# Designing a nanobody against a VapC family toxin

The target is a type II toxin-antitoxin system VapC family toxin from an Omnitrophica bacterium.

Target sequence: MSGTSLLLDTNVAIDFLAGEEGAVSFLNDALKKESVIAVSQITRIELLSYPDISDEEQNKVKSFLDGIEVILITEEVEARAIEIRRRNRLKLPDALILATAIACESTLVSNDSQLIRADIPGATVMKIGQG

Starting nanobody, numbered sequentially along the chain: QVQLQESGGGLVQAGGSLRLSCVASGRTIENYPMVWFRQAPGKERKFVAAIALEYTFYAESVKGRFTISRDNAKNTVHLQMNSLKPEDTAVYYCHSGFPLRSGDYWGKGTQVTVSS

Here is the predicted structure of the unmutated complex.
């Protein structure tokens, strides 16, 4: 099925914006496959709240965010994050991002081994960068 | 509510060139991902080229012959197509960004026909 639904964690988004080869290649493939690309509202906050961000960097972040889905922290996302944190030792942002991926039925794209190994019910995690 | 209008298609002999344009309204496209796809009758829509931030991407079949570019002053994306071949015959569509969960918007397309 073309057009898979993907949710990027914050570090993947940062790597793309910084031009990291693995992330650029991954998003190029996603464009070719017409995949839905999303991030959590948490990721939007993290990208835009970077200290001393230049006007140029801020515009780059805004342009990127305008081209994808930004998924808000709804009551469903909140409830799933609470359940995840009760059963796992994840930091709050990670739990919210995983909860978002589950709630919007998206595959989480992350190179974070903790998230990959967590095996959270209902979550699918995909690693990038290593073909 | 983005609206996209493709233009610049037509009939051209093999080896010739065409320049397609996609004018966007309802949104500024500066640094925004823009994609060209093409579709021949009865076939699946296929990726041609994309421009996202400072990066350009091309399908292998068009690499070296096609160039995607952006004119921010005119809120327009271009596809310069050189060394055209009969297999490039298709309707060419401009698309803004990645597909959205709420639904996709596609322009009406512009026909390119390459005669041998």
């Amino acid at each position: 099925m073309s057009g898979t639904s993907l949710l990027l964690d914050t570090n993947v988004a940062i790597d793309f914006l910084a031009g990291e080869e693995g992330a650029v290649s991954f998003l190029n493939d996603a464009l070719k496959k017409e995949s839905v690309i999303a991030v959590s509202q948490i990721t939007r906050i993290e990208l835009l709240s970077y200290p001393d961000i230049s006007d140029e960097e801020q515009n780059k972040v805004k342009s990127f965010l305008d081209g994808i889905e930004v998924i808000l922290i709804t009551e469903e996302v909140e409830a799933r994050a609470i359940e995840i944190r009760r059963r796992n030792r994840l930091k709050l942002p990670d739990a919210l991002i995983l909860a978002t991926a589950i709630a919007c039925e998206s595959t989480l794209v992350s190179n974070d081994s903790q998230l990959i190994r967590a095996d959270i019910p209902g979550a699918t995690v995909m690693k990038i960068g290593q073909g | 509510q983005v609206q996209l209008q493709e233009s610049g298609g037509g009939l051209v002999q093999a080896g010739g060139s065409l320049r397609l344009s996609c004018v966007a309204s309802g949104r500024t496209i500066e640094n925004y991902p823009m994609v060209w796809f093409r579709q021949a009758p009865g076939k699946e829509r296929k990726f041609v080229a994309a421009i996202a931030l400072e990066y350009t991407f091309y399908a292998e079949s068009v690499k070296g012959r096609f160039t995607i570019s952006r004119d921010n002053a005119k809120n327009t994306v271009h596809l310069q197509m050189n060394s055209l071949k009969p297999e490039d015959t298709a309707v060419y569509y401009c698309h803004s960004g990645f597909p959205l969960r709420s639904g996709d918007y596609w322009g009406k397309g512009t026909q390119v026909t390459v005669s041998s």

All structures here are computer models, and every effect on binding is predicted from them rather than measured.

## F57H + S102N

Problem: The nanobody's F57, in CDR2, rests against the target's V24, N28 and L31, while S102, in CDR3, only grazes target E69. What does F57H + S102N do?

Solution: This mutant is predicted to bind much more weakly, and it has no reliable pose. Polar histidine may suit the largely hydrophobic patch poorly, though either substitution could be responsible.

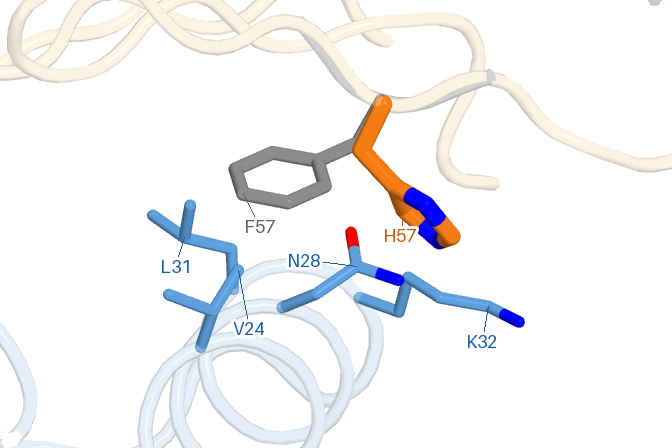
F57H, overlaid on the earlier pose near target V24, N28 and L31, with the old side chain gray, the new one orange and target residues blue. Dashes in these pictures mark polar contacts in a single prediction; the description keeps to bonds found in a majority of the models.

## L53I + G97S

Problem: L53, in CDR2, lies against the target's F16 and K60, and G97, in CDR3, brushes target G67. How does L53I + G97S fare?

Solution: It brings a large predicted loss, with no dependable placement. Isoleucine's branching near the backbone or serine's added bulk might disturb a loop, but the two effects cannot be separated.

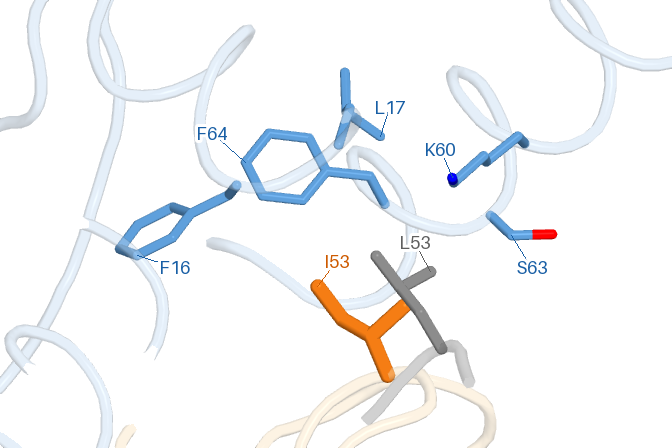
L53I beside target F16, K60 and F64.

## F98R

Problem: F98, in CDR3, nestles among the target's A30, L31, I37 and I68 and forms a backbone hydrogen bond with its G67. What follows from F98R?

Solution: Predicted binding is weaker, and the pose is uncertain. Burying a charge among these nonpolar side chains is probably costly.

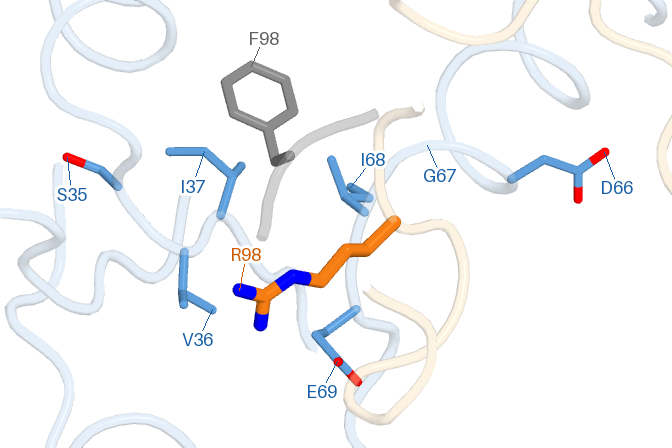
F98R, overlaid on the earlier pose near target I37, G67 and I68.

## F57N + F98T

Problem: F57 covers the target's V24, N28 and L31, and F98 sits by its A30, L31, I37 and I68. What happens with F57N + F98T?

Solution: A large loss is predicted, and no convincing complex emerges. Small polar side chains presumably leave the hydrophobic surface poorly covered.

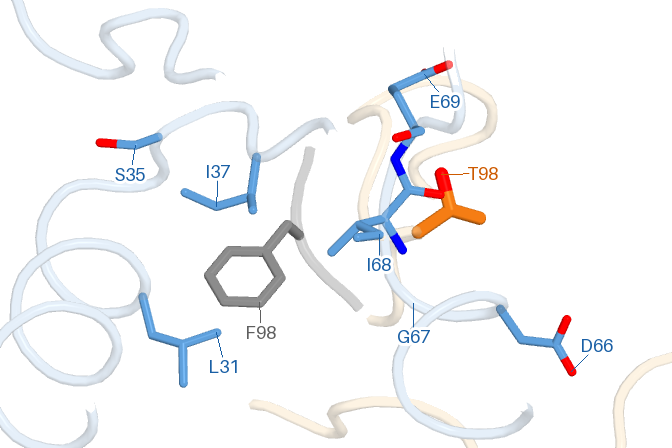
F98T, overlaid on the earlier pose near target L31, I37 and I68.

## F57I + F98L

Problem: The same phenylalanines, both touching target L31, become aliphatic in F57I + F98L. How does binding respond?

Solution: The mutant is predicted to bind far more weakly, again without a trustworthy pose. Both replacements are hydrophobic, so ring size or shape probably matters in at least one position. The starting sequence remains the working design.

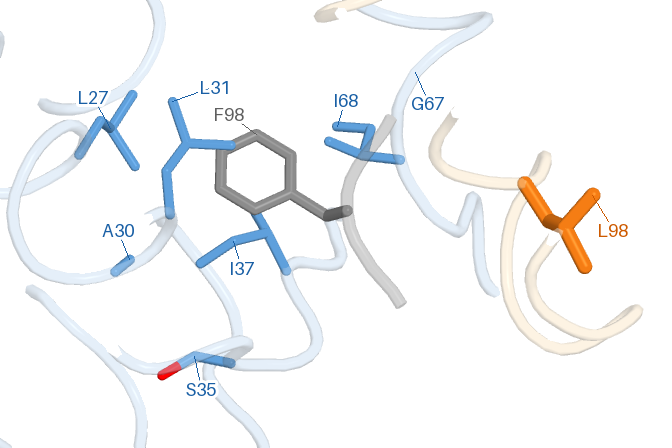
F98L, overlaid on the earlier pose near target A30, L31, I37 and I68.

## P99K + L100R

Problem: In CDR3, P99 contacts the target's E34 and S35, and L100 contacts its E69. What does P99K + L100R do?

Solution: The predicted gain is large, and this becomes the working design. K99 hydrogen-bonds to the backbone of target D66 and lies along G67, I68 and E69. R100 hydrogen-bonds to target S5, touches V36 and bonds through its backbone to E69. Elsewhere, the nanobody's N31 gains a hydrogen bond to target D66, and L53 reaches target F64. Long, positive side chains plausibly suit this acidic region with its available backbone groups.

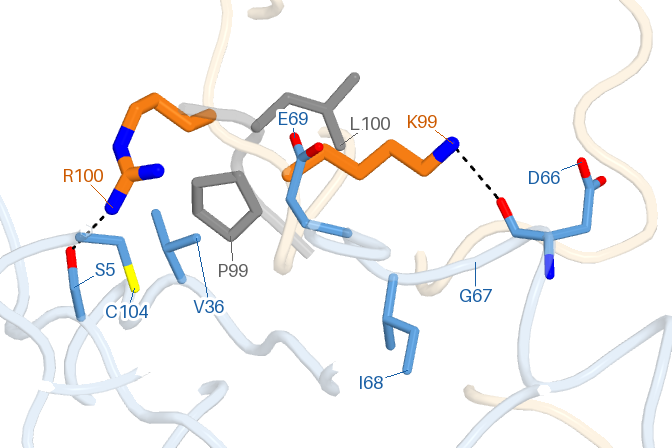
P99K + L100R near target S5, V36, D66 and E69.

## Y55L + F57L

Problem: In CDR2, Y55 now touches the target's F16 and V24 and hydrogen-bonds to the F16 backbone. F57 still covers target V24, N28 and L31. What comes of Y55L + F57L?

Solution: Predicted binding is much weaker, with no settled pose. Leucine offers neither a broad ring nor a hydroxyl, which may explain the loss, although neither substitution is tested alone.

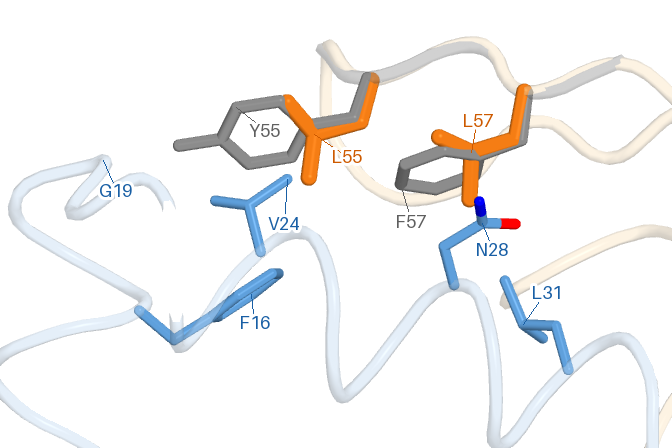
Y55L + F57L, overlaid on the earlier pose near target F16, V24, N28 and L31.

## Y32L + L53M

Problem: Y32, in CDR1, now only skims the target's D66 and G67, while L53 meets its F16, S63 and F64. How does Y32L + L53M compare?

Solution: It is predicted to bind more tightly, and both substitutions join the working design. L32 stays as peripheral as the tyrosine, and M53 lies against target K60 and F64. Flexible methionine may fit this spot better, but the gain belongs to the pair.

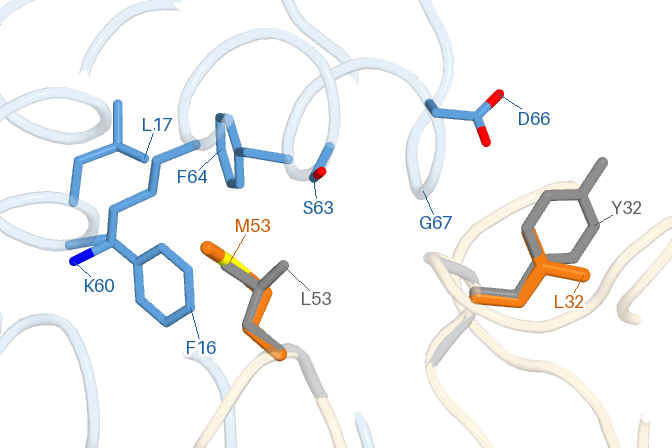
Y32L + L53M near target K60, F64, D66 and G67.

## A52L

Problem: A52, in CDR2, makes only slight contact with target L31. What is the effect of A52L?

Solution: A gain is predicted, so the working design takes on L52. The leucine reaches the target's F16, L27 and L31, apparently filling a hydrophobic space that alanine leaves open.

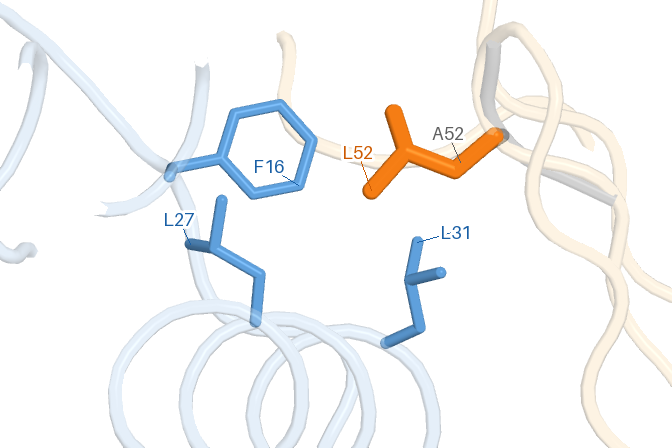
A52L among target F16, L27 and L31.

## N31H + K99R

Problem: N31, in CDR1, hydrogen-bonds to the target's S63 and D66. K99 bonds to the target's D66 backbone and rests on its G67 and I68. What does N31H + K99R do?

Solution: Predicted binding is essentially unchanged, and the working design stays as it is. R99 reproduces the lysine's contacts. H31 touches the same residues as asparagine but hydrogen-bonds only to S63, suggesting that the bond from position 31 to D66 is not essential.

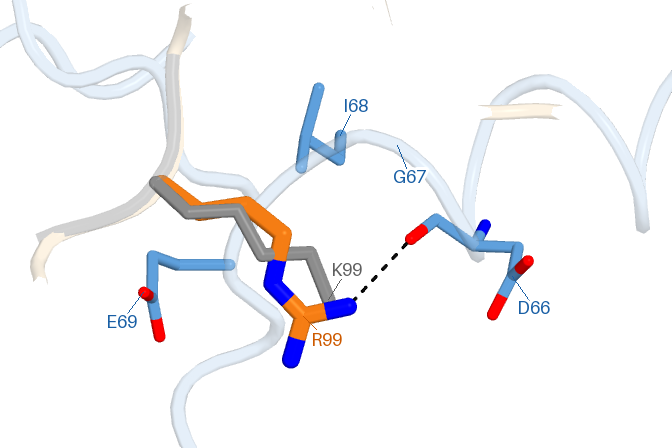
K99R beside target D66, G67 and I68.

## P33F

Problem: P33, in CDR1, sits against the target's L31 and G67. How does P33F fare?

Solution: The result is a large predicted loss. F33 touches target F16, F64 and G67, but both it and the nanobody's F57 are now out of contact with target L31. The ring probably crowds the interface, and removing proline may also loosen the loop.

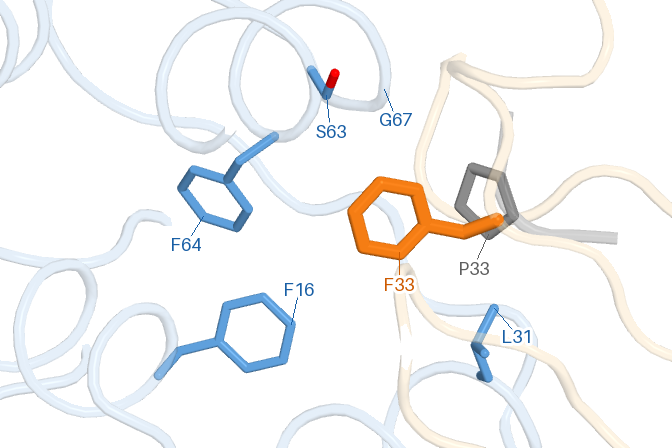
P33F near target F16, L31, F64 and G67.

## M53F

Problem: M53 fits against the target's F16, K60 and F64. What happens with M53F?

Solution: This mutant is predicted to bind more weakly. F53 keeps target F16 and F64 but trades K60 for S63. The nanobody's E54 loses its salt bridge to target K60, and P33 parts from target G67. A rigid ring seems harder to accommodate here than methionine.

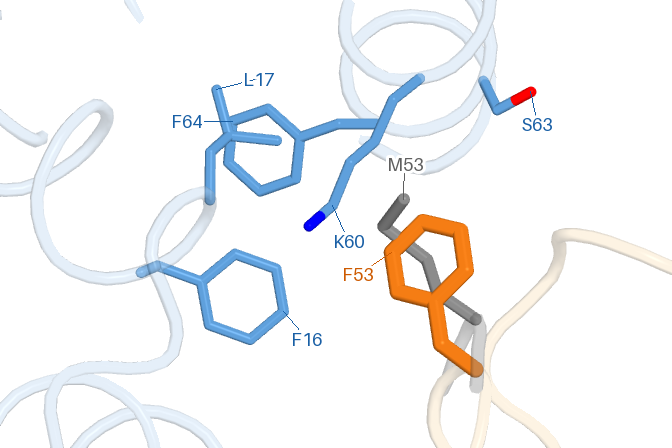
M53F beside target F16, K60, S63 and F64.

## N31F + F98L

Problem: N31 hydrogen-bonds to the target's S63 and D66. F98 now touches target L27, A30, L31, I37 and I68, with a backbone hydrogen bond to I37. What follows from N31F + F98L?

Solution: Predicted binding falls sharply. F31 merely touches S63, without hydrogen bonds. L98 keeps most of the ring's contacts but misses L27, and the nanobody's V35 loses target L31. Lost polar bonds and a less well filled pocket may both contribute.

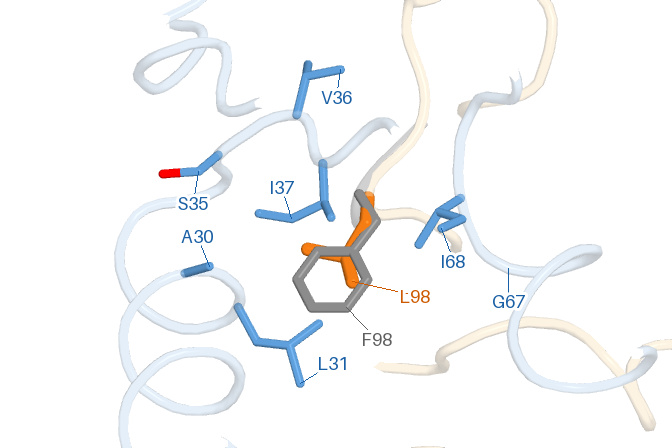
F98L among target A30, L31, I37 and I68.

## K99P

Problem: K99 runs along the target's G67 and I68 to bond with its D66 backbone. What does K99P, restoring the original proline, do?

Solution: A loss is predicted. P99 returns to target E34 and S35. Although the nanobody's F98 and R100 gain hydrogen bonds to the target backbone, N31 loses target D66 and P33 loses target G67. With R100 retained, this suggests that lysine contributes in its own right, perhaps by helping to seat the loops.

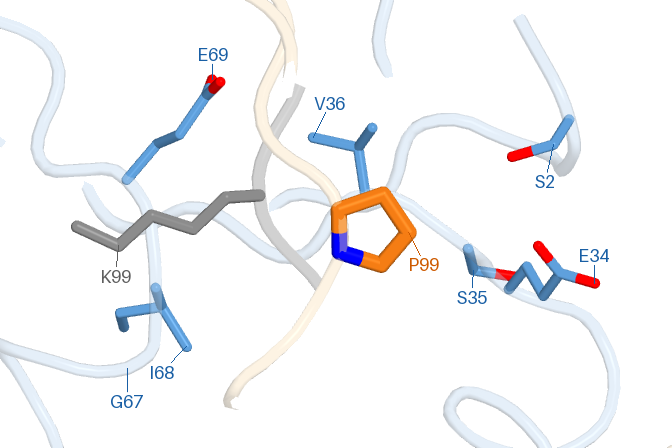
K99P near target E34, S35, G67 and I68.

## F98V + K99S

Problem: F98 occupies the pocket by the target's L27, L31 and I37, and K99 reaches its D66 backbone. How does F98V + K99S compare?

Solution: The mutant is predicted to bind more weakly. Both new residues only graze the target around V36 and E69. The nanobody's A50 picks up target L31, but N31 and R100 lose their hydrogen bonds to target S63 and S5, respectively. The shorter side chains probably lack the necessary reach.

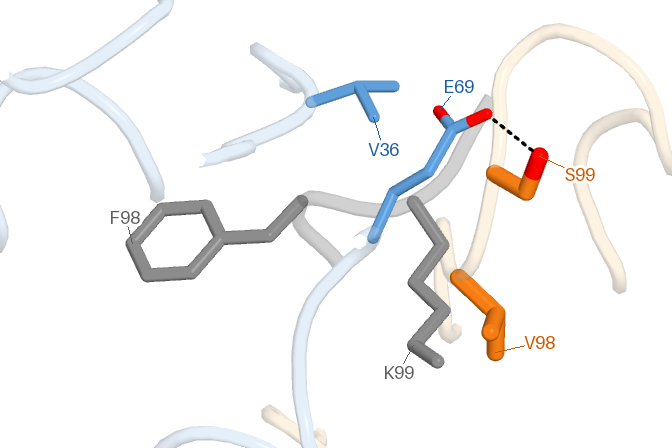
F98V + K99S near target V36 and E69, with the earlier nanobody overlaid on the new pose.

## L52R

Problem: L52 is tucked against the target's F16, L27 and L31. What is the effect of L52R?

Solution: Much weaker binding is predicted. R52 retains only F16, and the pose shifts, pulling the nanobody's N31 off target D66 and P33 off target G67 while other contacts form. This nonpolar site probably cannot accommodate a long, charged side chain.

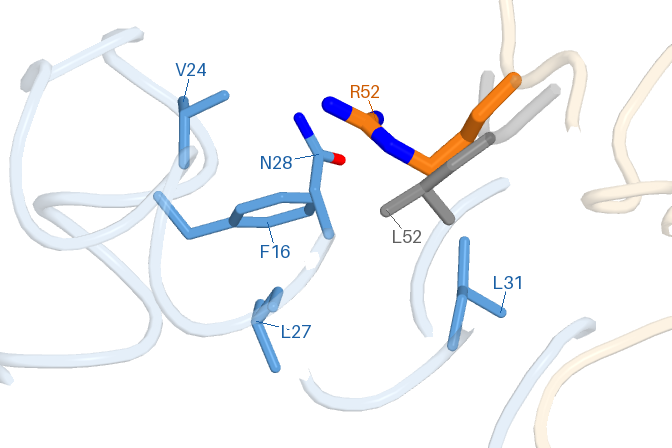
L52R near target F16, L27 and L31.

## E54F

Problem: E54, in CDR2, forms a salt bridge with target K60. What happens with E54F?

Solution: The prediction hardly moves, and the substitution is not adopted. F54 makes no lasting contact with the target. The salt bridge apparently adds little, perhaps because water competes for both charges.

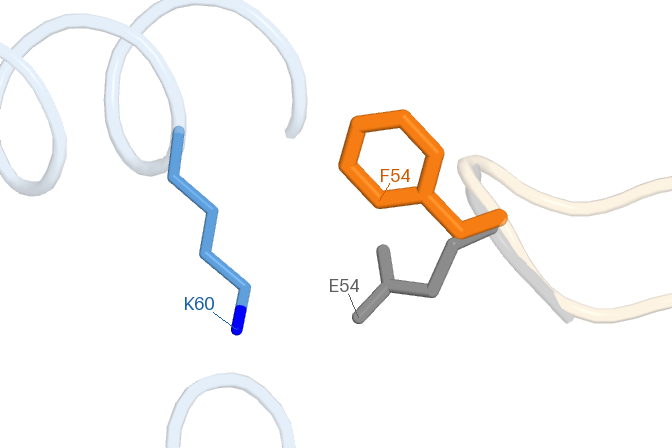
E54F near target K60.

## The final design and what the target favors

The best design combines Y32L + A52L + L53M + P99K + L100R. It is predicted to bind far more tightly than the starting nanobody, and its interface is modelled with confidence.

Final sequence: QVQLQESGGGLVQAGGSLRLSCVASGRTIENLPMVWFRQAPGKERKFVAAILMEYTFYAESVKGRFTISRDNAKNTVHLQMNSLKPEDTAVYYCHSGFKRRSGDYWGKGTQVTVSS

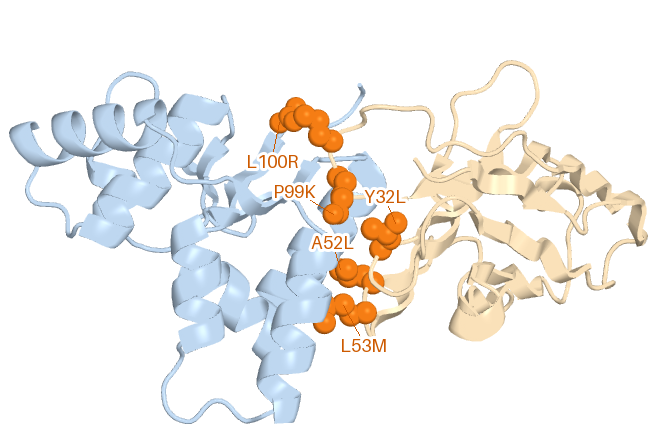
The whole final complex, with the target pale blue, the nanobody pale orange and the side chains that differ from the start as orange spheres.

The predictions favor close-fitting nonpolar side chains over the target's F16, V24, L27, L31, I37, F64 and I68. The nanobody supplies leucine at 52, methionine at 53, compact proline at 33 and aromatic rings at 55, 57 and 98. Every mutant that replaces one of those rings shows a predicted loss, though only position 98 is tested alone.

Around the target's S5, S63, D66 and E69, the models favor hydrogen-bonding partners: lysine or arginine at nanobody position 99, arginine at 100, and asparagine or histidine at 31. The charge at 54 appears dispensable.

The predictions argue against arginine in the hydrophobic sites at 52 and 98, phenylalanine at 33 or 53, and proline at 99.